The target is protease synthase and sporulation negative regulatory protein PAI 1 from Lentisphaerota, or possibly one domain of it.

Target sequence: MDIHLRILDKAELALVRRVADIVWPITFQEILSPEQMAYMMEMMYAAEVMEREYDEGVSFCGVFDEEKPIGYLAWGRSDSAPDTAKLHKCYLLPEYQGKGIGSMMLNKAKVYAKEAGFAKLRLNVNRNNAKAIKAYVRNGFQTVETVDRAIGHGFFMNDYVMEAEI

Starting binder, 69 residues: MLTSKERLSNFAKDSKKEQKLFLKERGKTFIEVMFDDKLYEEFRELMIYIFYKHFGGNGNSSSFFGLPD

Predicted starting complex, target first:
């Protein structure tokens, strides 16, 4: 097992969608209805959406076991403050969990954001995602806000907003 | 009765074995599968099937999120 991270180019964003199509049903099957999950997958992972985000400066990073894509993260500037970056996506295939890889991914996101000049890294996490929240706390994140955000079609994101100093 | 950690280990072993066989049987690399719509859908169905084989299809999703342990 030879785990490494690298920044993806625009043509490689399709790999992000392919991993997400496996991870999301498993991750959210007891948190989101199938309808809301499908809606959010298009809202966040449609090719044109991710390509636009890429062109606007969002950095996508793939996580690989040799040549196999096993996870991904995405981060960029946060609208909340000029000194804050936002971690938009951070996911790992279930068979790779419990091995410290996710902590490595979070550390790498912090390093990327710090090297870009940011002082904080911010994220949203579903309040019912207890394992994710615990992992974020273990990695220096604290809850700074609780939000219920309408995302259209009667769906809501019911999140904690968490931040870490980097 | 298996612990959550033992189930995850068995799932990971089974998943890696089955993925290797999938690629070998088709003479494809992982990347070739990821960029072929038909092969990818077969591969995706296999991976989800193996997950449910070990966790019963109603596993607590809070235990298997794509985040660090």
């Amino acid at each position: 097992m030879d785990i490494h991270l690298r920044i993806l180019d625009k043509a490689e964003l399709a790999l992000v969608r392919r991993v997400a199509d496996i991870v999301w049903p498993i991750t959210f099957q007891e948190i989101l209805s199938p309808e809301q999950m499908a809606y959010m997958m298009e809202m966040m992972y449609a090719a044109e959406v991710m390509e636009r985000e890429y062109d606007e400066g969002v950095s996508f990073c793939g996580v690989f076991d040799e040549e196999k894509p096993i996870g991904y993260l995405a981060w960029g500037r946060s609208d909340s403050a000029p000194d804050t970056a936002k971690l938009h996506k951070c996911y790992l295939l279930p068979e790779y969990q419990g091995k410290g890889i996710g902590s490595m991914m979070l550390n790498k996101a912090k390093v990327y954001a710090k090297e870009a000049g940011f002082a904080k890294l911010r994220l949203n996490v579903n309040r019912n995602n207890a394992k994710a929240i615990k992992a974020y706390v273990r990695n220096g994140f604290q809850t700074v806000e609780t939000v219920d955000r309408a995302i259209g079609h009667g769906f809501f994101m019911n999140d904690y907003v968490m931040e870490a100093e980097i | 009765m298996l612990t959550s950690k033992e189930r995850l280990s068995n799932f990971a072993k089974d998943s890696k074995k089955e993925q290797k066989l999938f690629l070998k049987e088709r003479g494809k690399t992982f990347i070739e599968v990821m960029f072929d719509d038909k092969l990818y859908e077969e591969f995706r169905e296999l991976m989800i099937y193996i997950f449910y084989k070990h966790f019963g299809g109603n596993g607590n999703s809070s235990s298997f999120f794509g985040l660090p342990d």

The site centres on a helical stretch of the target, where nonpolar Leu15, Ile22 and Ile26 lie among charged Arg18 and Asp21. Beside it are Lys68 and Pro69 on a strand, and Pro94 and Glu95 in another helix. The binder's first helix meets Pro94 and Glu95, its second covers Leu15 and the strand, and its third runs from Arg18 to Ile26. All structures and binding outcomes here are computed, not measured.

The first candidate, F30I, replaces a second-helix phenylalanine that rests against target Lys68 and Pro69. Introducing it lowers the predicted affinity, so the starting design remains the running best. No reliable bound arrangement emerges. A shorter, β-branched side chain may be unable to cover the surface that the ring does.

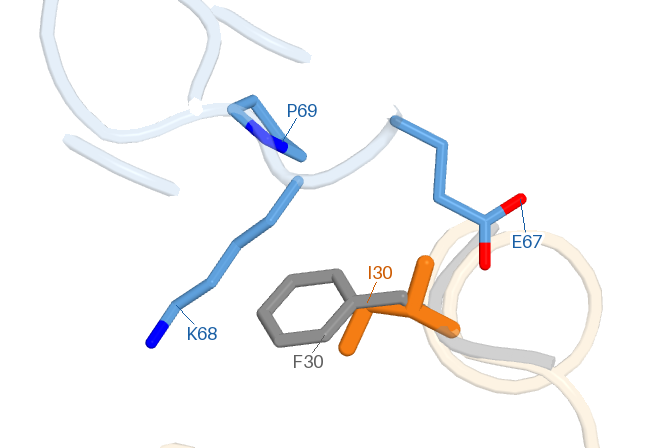
F30I is overlaid on the earlier pose near target Glu67, Lys68 and Pro69, with the old side chain gray, the new one orange and target residues blue. Throughout, dashed lines are the polar contacts of just the one model drawn; only those that persist from model to model count as bonds in the text.

The A12G variant removes a first-helix methyl group that touches target Glu95. It is predicted to be the weaker binder and is set aside. Its placement is uncertain, but glycine probably costs both a small contact and some helix stability.

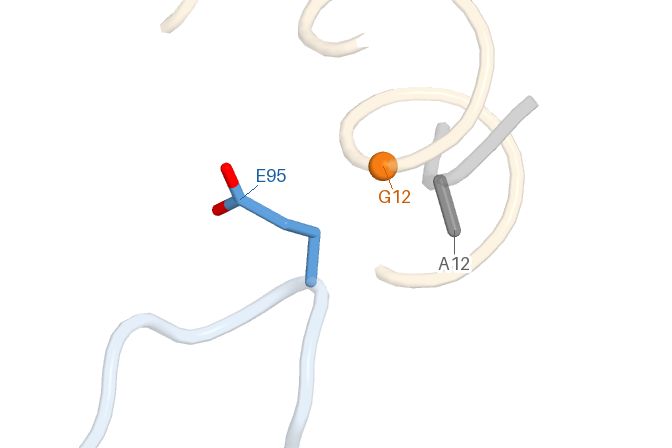
A12G is shown beside target Glu95.

Y40F removes the hydroxyl from a third-helix tyrosine that lies against target Arg18 and hydrogen-bonds to its backbone. The computed verdict is greatly improved binding, and this becomes the running best. Phe40 contacts target Arg18, Asp21 and Ile22. Elsewhere, binder Ile48 gains target Pro25, while binder Ser15 loses its hydrogen bond to target Glu95. With no hydroxyl to satisfy, the ring may settle more closely against the target helix, and better packing can outweigh a hydrogen bond.

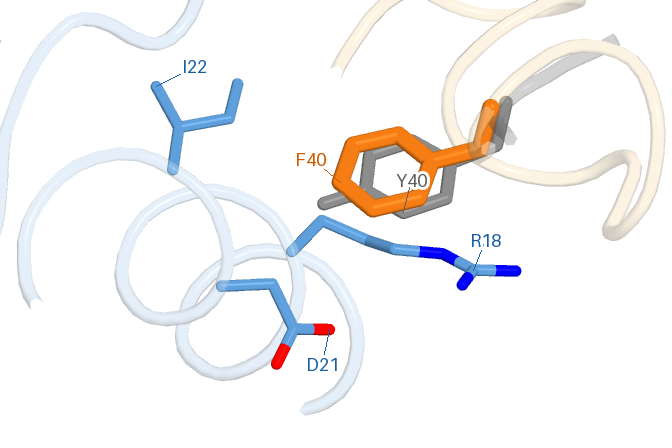
Y40F is shown with target Arg18, Asp21 and Ile22.

F30I is now tried in this new background, where Phe30 touches target Lys68. Following the mutation, the target is expected to be bound far worse than by the running best. Again the complex cannot be modelled with confidence, which suggests that Phe40 does not make the ring at position 30 dispensable.

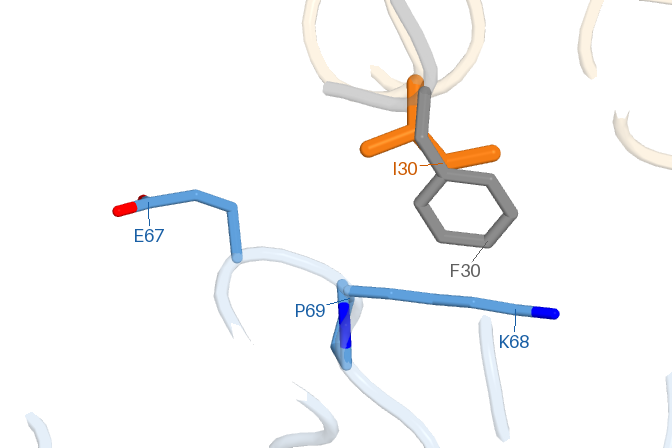
F30I is overlaid on the earlier pose beside target Glu67, Lys68 and Pro69.

M34T/F40Y/F43L alters three interface residues. Met34, in the second helix, touches target Leu15 and Arg18 and makes a backbone hydrogen bond with the latter. In the third helix, Phe40 covers target Arg18, Asp21 and Ile22, and Phe43 also meets Ile22. Introducing the set sharply lowers predicted affinity and leaves no dependable pose. Restoring tyrosine probably undoes the earlier gain, though the two smaller side chains may also cost packing.

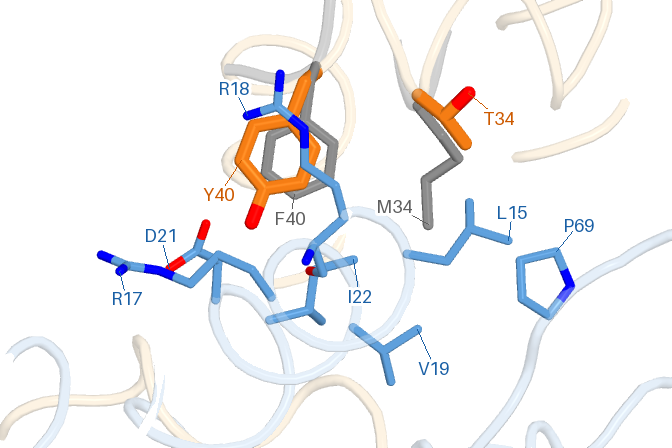
M34T and F40Y are overlaid on the earlier pose near target Leu15, Arg18, Asp21 and Ile22.

The F30Y/I48L/L67K variant changes the ring on target Lys68, a third-helix isoleucine on target Pro25, and a loop leucine that grazes target residues including Cys90 and Tyr136. It is predicted to be the stronger binder, and all three mutations are carried forward. In a shifted pose, Tyr30 keeps target Lys68, Leu48 reaches target Ile26 as well as Pro25, and Lys67 has no lasting partner. Leucine's wider contact and greater helix propensity may help, but no single mutation can be credited.

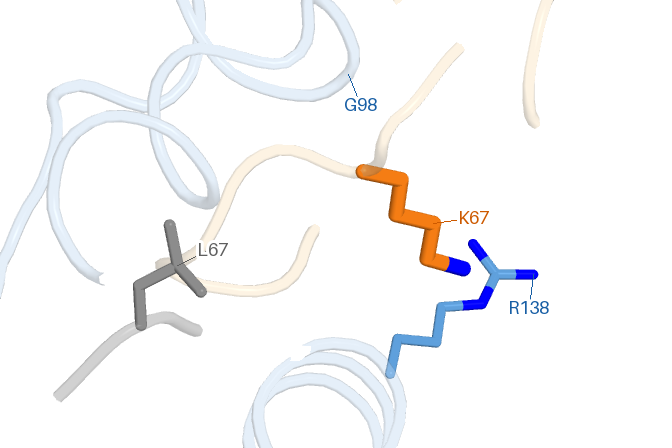
L67K is shown near target Gly98 and Arg138, with the old binder overlaid on the new pose.

L8R/F40M/L48F replaces first-helix Leu8, which skims target Pro94, Gln97 and Gly98, along with Phe40 on target Arg18, Asp21 and Ile22, and Leu48 on target Pro25 and Ile26. The computed verdict is much worse binding. Without a trustworthy pose, the added charge, the lost ring at 40 and the extra bulk at 48 all remain possible causes.

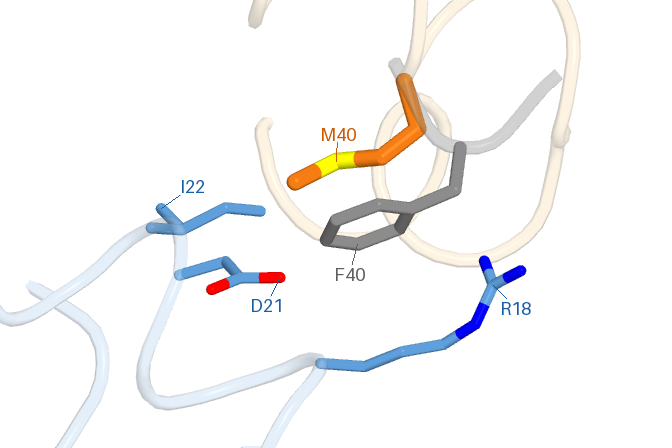
F40M is shown with target Arg18, Asp21 and Ile22.

S62H changes a loop serine in faint contact with target Pro94, Gln97 and Lys131. Following it, the target is expected to be bound about as well as by the running best, which is retained. His62 finds no consistent contact, so this position appears to contribute little.

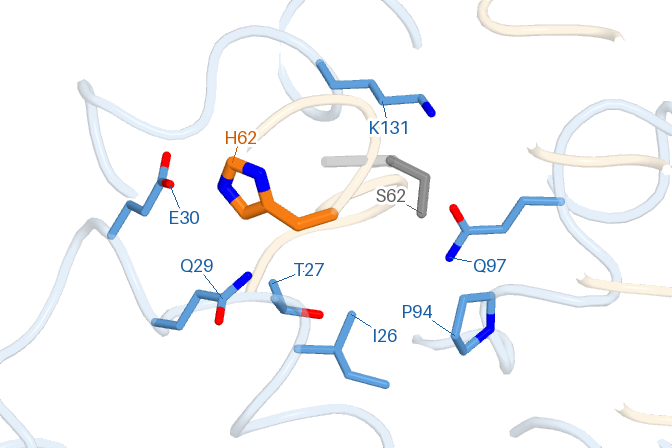
S62H is shown with target residues including Pro94, Gln97 and Lys131.

Y30H/F40H/F64R exchanges the tyrosine on target Lys68, the phenylalanine on target Arg18, Asp21 and Ile22, and a loop phenylalanine that brushes target Cys90, Gln97 and Ala132. Introducing these mutations greatly lowers predicted affinity. The pose moves, taking His30 to target Ile22, Ile26 and Glu95, with hydrogen bonds to the last. His40 keeps its neighbours and hydrogen-bonds to target Asp21 and the Arg18 backbone, while Arg64 has no stable contact. The new bonds may fail to repay the cost of withdrawing polar rings from water.

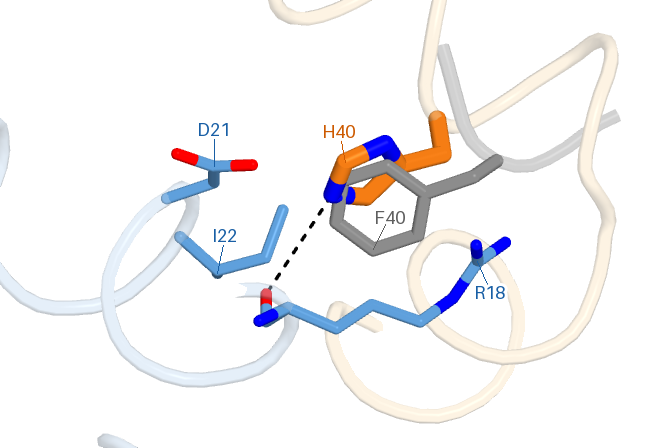
F40H is shown with target Arg18, Asp21 and Ile22.

The P68I variant replaces a proline near the binder's C terminus that has no regular target contact. It is predicted to be neither stronger nor weaker and is not kept. The pose shifts and Ile68 meets target Gly102, a reminder that an added contact need not bring a benefit.

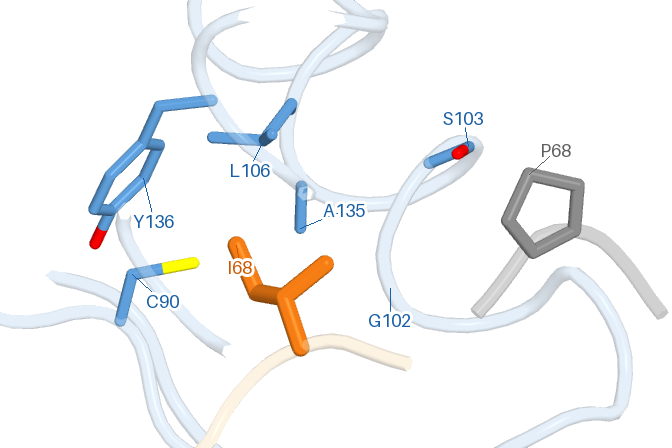
P68I is shown near target Gly102, Ser103 and Leu106, with the old binder overlaid on the new pose.

K67S shortens the loop lysine that lacks a persistent partner. The computed verdict is steady binding, and Lys67 stays. Ser67 only grazes target Cys90, Tyr91 and Tyr136. Positive charge here was therefore probably not the source of the gain from F30Y/I48L/L67K.

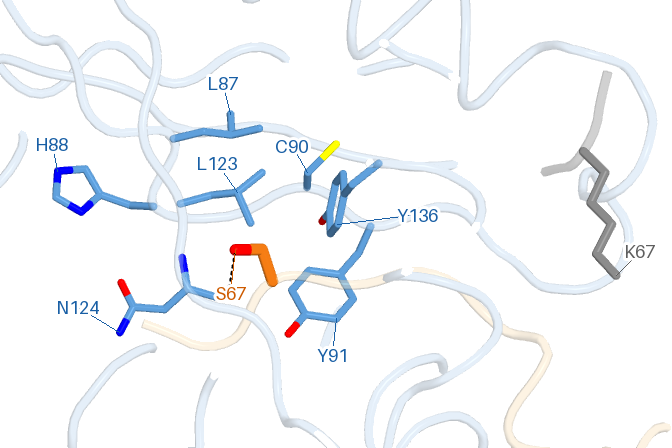
K67S is shown near target Cys90, Tyr91 and Tyr136, with the old binder overlaid on the new pose.

S63E puts an acid in place of a loop serine resting on target Lys131. Following it, the target is expected to be bound about as well as before, and the running best stands. Glu63 holds no contact, despite the possibility of pairing with that lysine, perhaps because the loop is mobile.

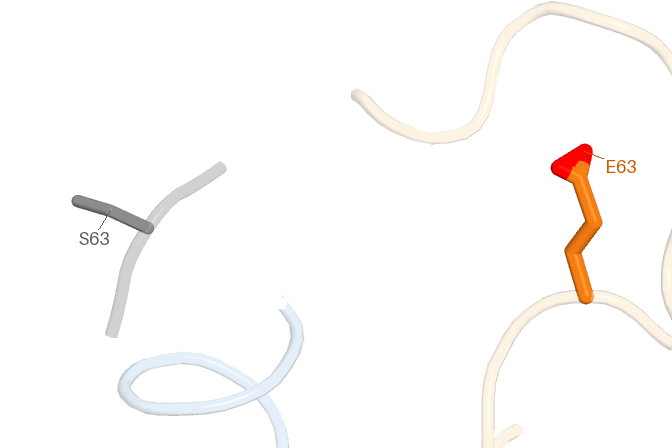
S63E is shown with the old binder overlaid on the new pose and no target residue near enough to draw.

F51L/F65L/P68W alters third-helix Phe51 on target Ile26, loop Phe65 on target Cys90, Gly102, Leu106 and Tyr136, and the unengaged Pro68. Introducing the three lowers predicted affinity by a wide margin. The binder shifts, and Leu51 touches target Ile26 and Pro94, but neither new loop residue holds the target, and binder Arg44 loses target Ile22. Lost packing is a plausible cause, although it cannot be traced to one mutation.

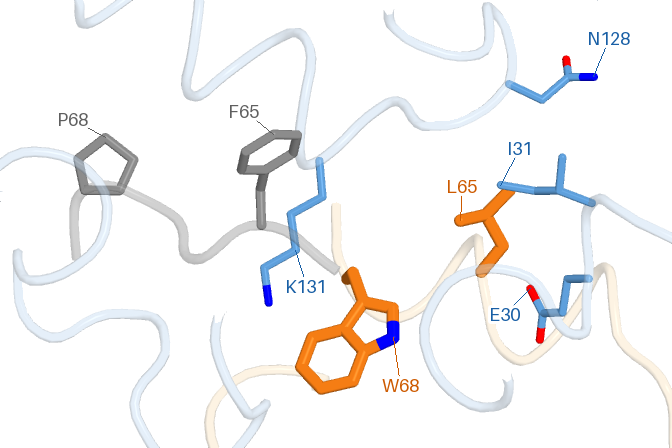
P68W and F65L are shown near target Glu30, Ile31, Asn128 and Lys131, with the old binder overlaid on the new pose.

The K16R/F51L/G66A variant also changes the ring on target Ile26, along with first-helix Lys16 and loop Gly66, neither of which keeps a target contact. It is predicted to be much the weaker binder and cannot be placed reliably. Two poor candidates now share F51L, which casts suspicion on removing this ring without isolating its effect.

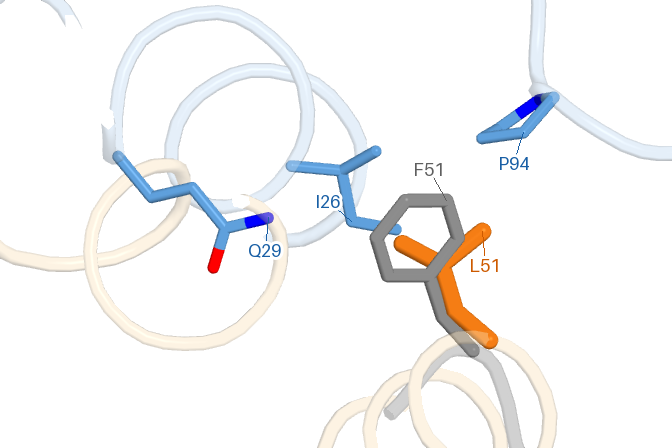
F51L is overlaid on the earlier pose near target Ile26, Gln29 and Pro94.

D36E/F40P/G59K changes two loop residues, which lightly touch target Arg18 and Glu30 respectively, and Phe40 on target Arg18, Asp21 and Ile22. The computed verdict is greatly worsened binding, with no convincing pose. Proline is the likeliest cause, since it removes the aromatic surface and lacks the backbone NH that a helix uses for hydrogen bonding, but the other mutations may contribute.

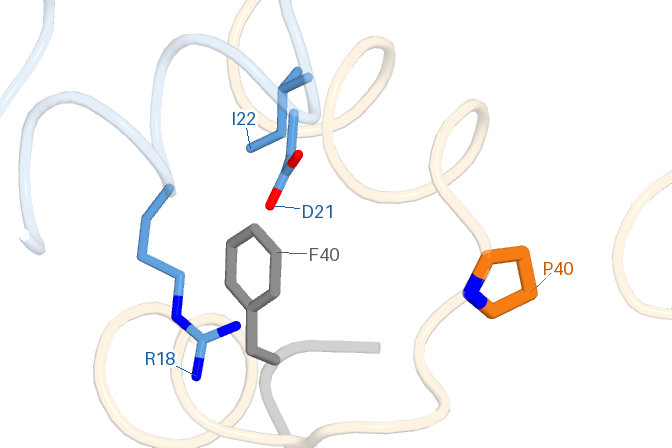
F40P is overlaid on the earlier pose near target Arg18, Asp21 and Ile22.

F51Y adds a hydroxyl to the third-helix ring on target Ile26. Following it, the target is expected to be bound better than by the running best, which this candidate replaces. The pose adjusts so that Tyr51 spans target Ile26 and Pro94, and binder Phe35 gains target Ala14. Leu51 also reached Ile26 and Pro94 in a poor candidate, so the benefit may depend on an aromatic fit or on the accompanying shift. The contacts reveal no specific role for the hydroxyl.

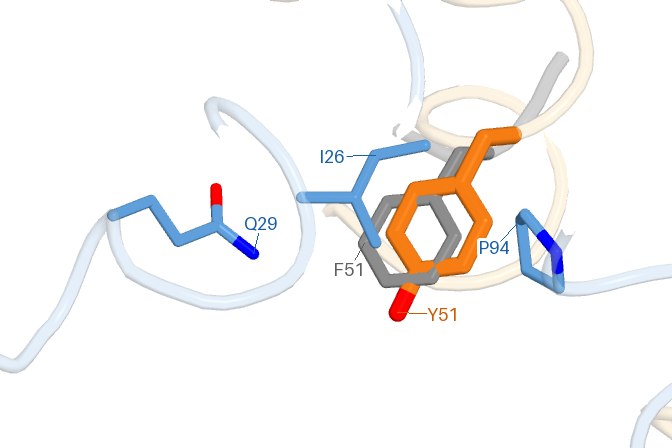
F51Y is shown with target Ile26, Gln29 and Pro94.

S15D/R44K/G56K replaces first-helix Ser15, which just reaches target Glu95, third-helix Arg44, and loop Gly56, which has no fixed partner. Arg44 lies across target Asp21 and Ile22 and hydrogen-bonds to the Asp21 backbone. Introducing the set lowers predicted affinity, and it is dropped. In the shifted pose, Asp15 sits against the like-charged target Glu95, and Lys44 keeps the packing without the hydrogen bond. Binder Ala12 and Phe43 lose target Glu95 and Ile22 respectively. Repulsion and lost contacts may both play a part.

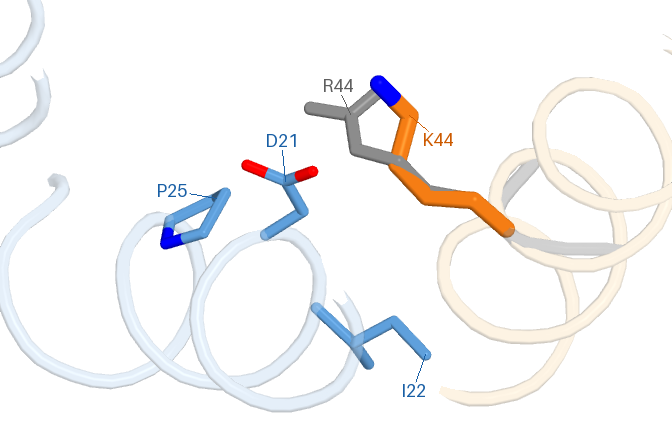
R44K is shown with target Asp21, Ile22 and Pro25.

The best design overall carries F30Y/Y40F/I48L/F51Y/L67K. It has a confidently modelled interface and is predicted to bind far better than the starting binder.

Final sequence: MLTSKERLSNFAKDSKKEQKLFLKERGKTYIEVMFDDKLFEEFRELMLYIYYKHFGGNGNSSSFFGKPD

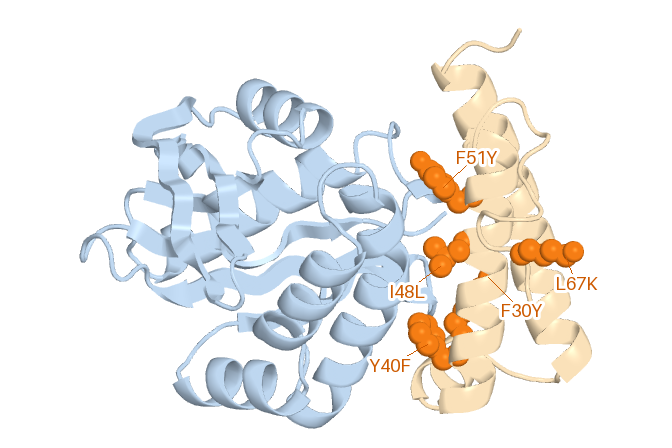
The final complex is shown with the target pale blue, the binder pale orange and the side chains that differ from the start as orange spheres.

The predictions favor a broad nonpolar face on the binder's third helix, laid along target Arg18 to Ile26. The best-supported choices are phenylalanine at 40 and tyrosine at 51, each tested alone, so the same hydroxyl is disfavored at one position and favored at the other. Between them, binder Phe43 and Met47 cover target Ile22, and binder Leu48 covers target Ile26. On the second helix, the models favor phenylalanine or tyrosine at 30 against target Lys68, with binder Ile31, Met34 and Phe35 around target Leu15. On the first, alanine at 12 is preferred to glycine against target Glu95.

Polar contacts border this face, although none is tested alone: binder Gln19 with target Lys68 and Glu95, binder Asp37 with target Arg18, binder Arg44 with the backbone of target Asp21, and binder Tyr52 with target Gln29. Single mutations at loop positions 62, 63, 67 and 68 make little predicted difference. The predictions argue against isoleucine at 30 and glycine at 12 and, less certainly because they come with other mutations, against methionine, histidine or proline at 40, leucine at 51, and an acid beside target Glu95.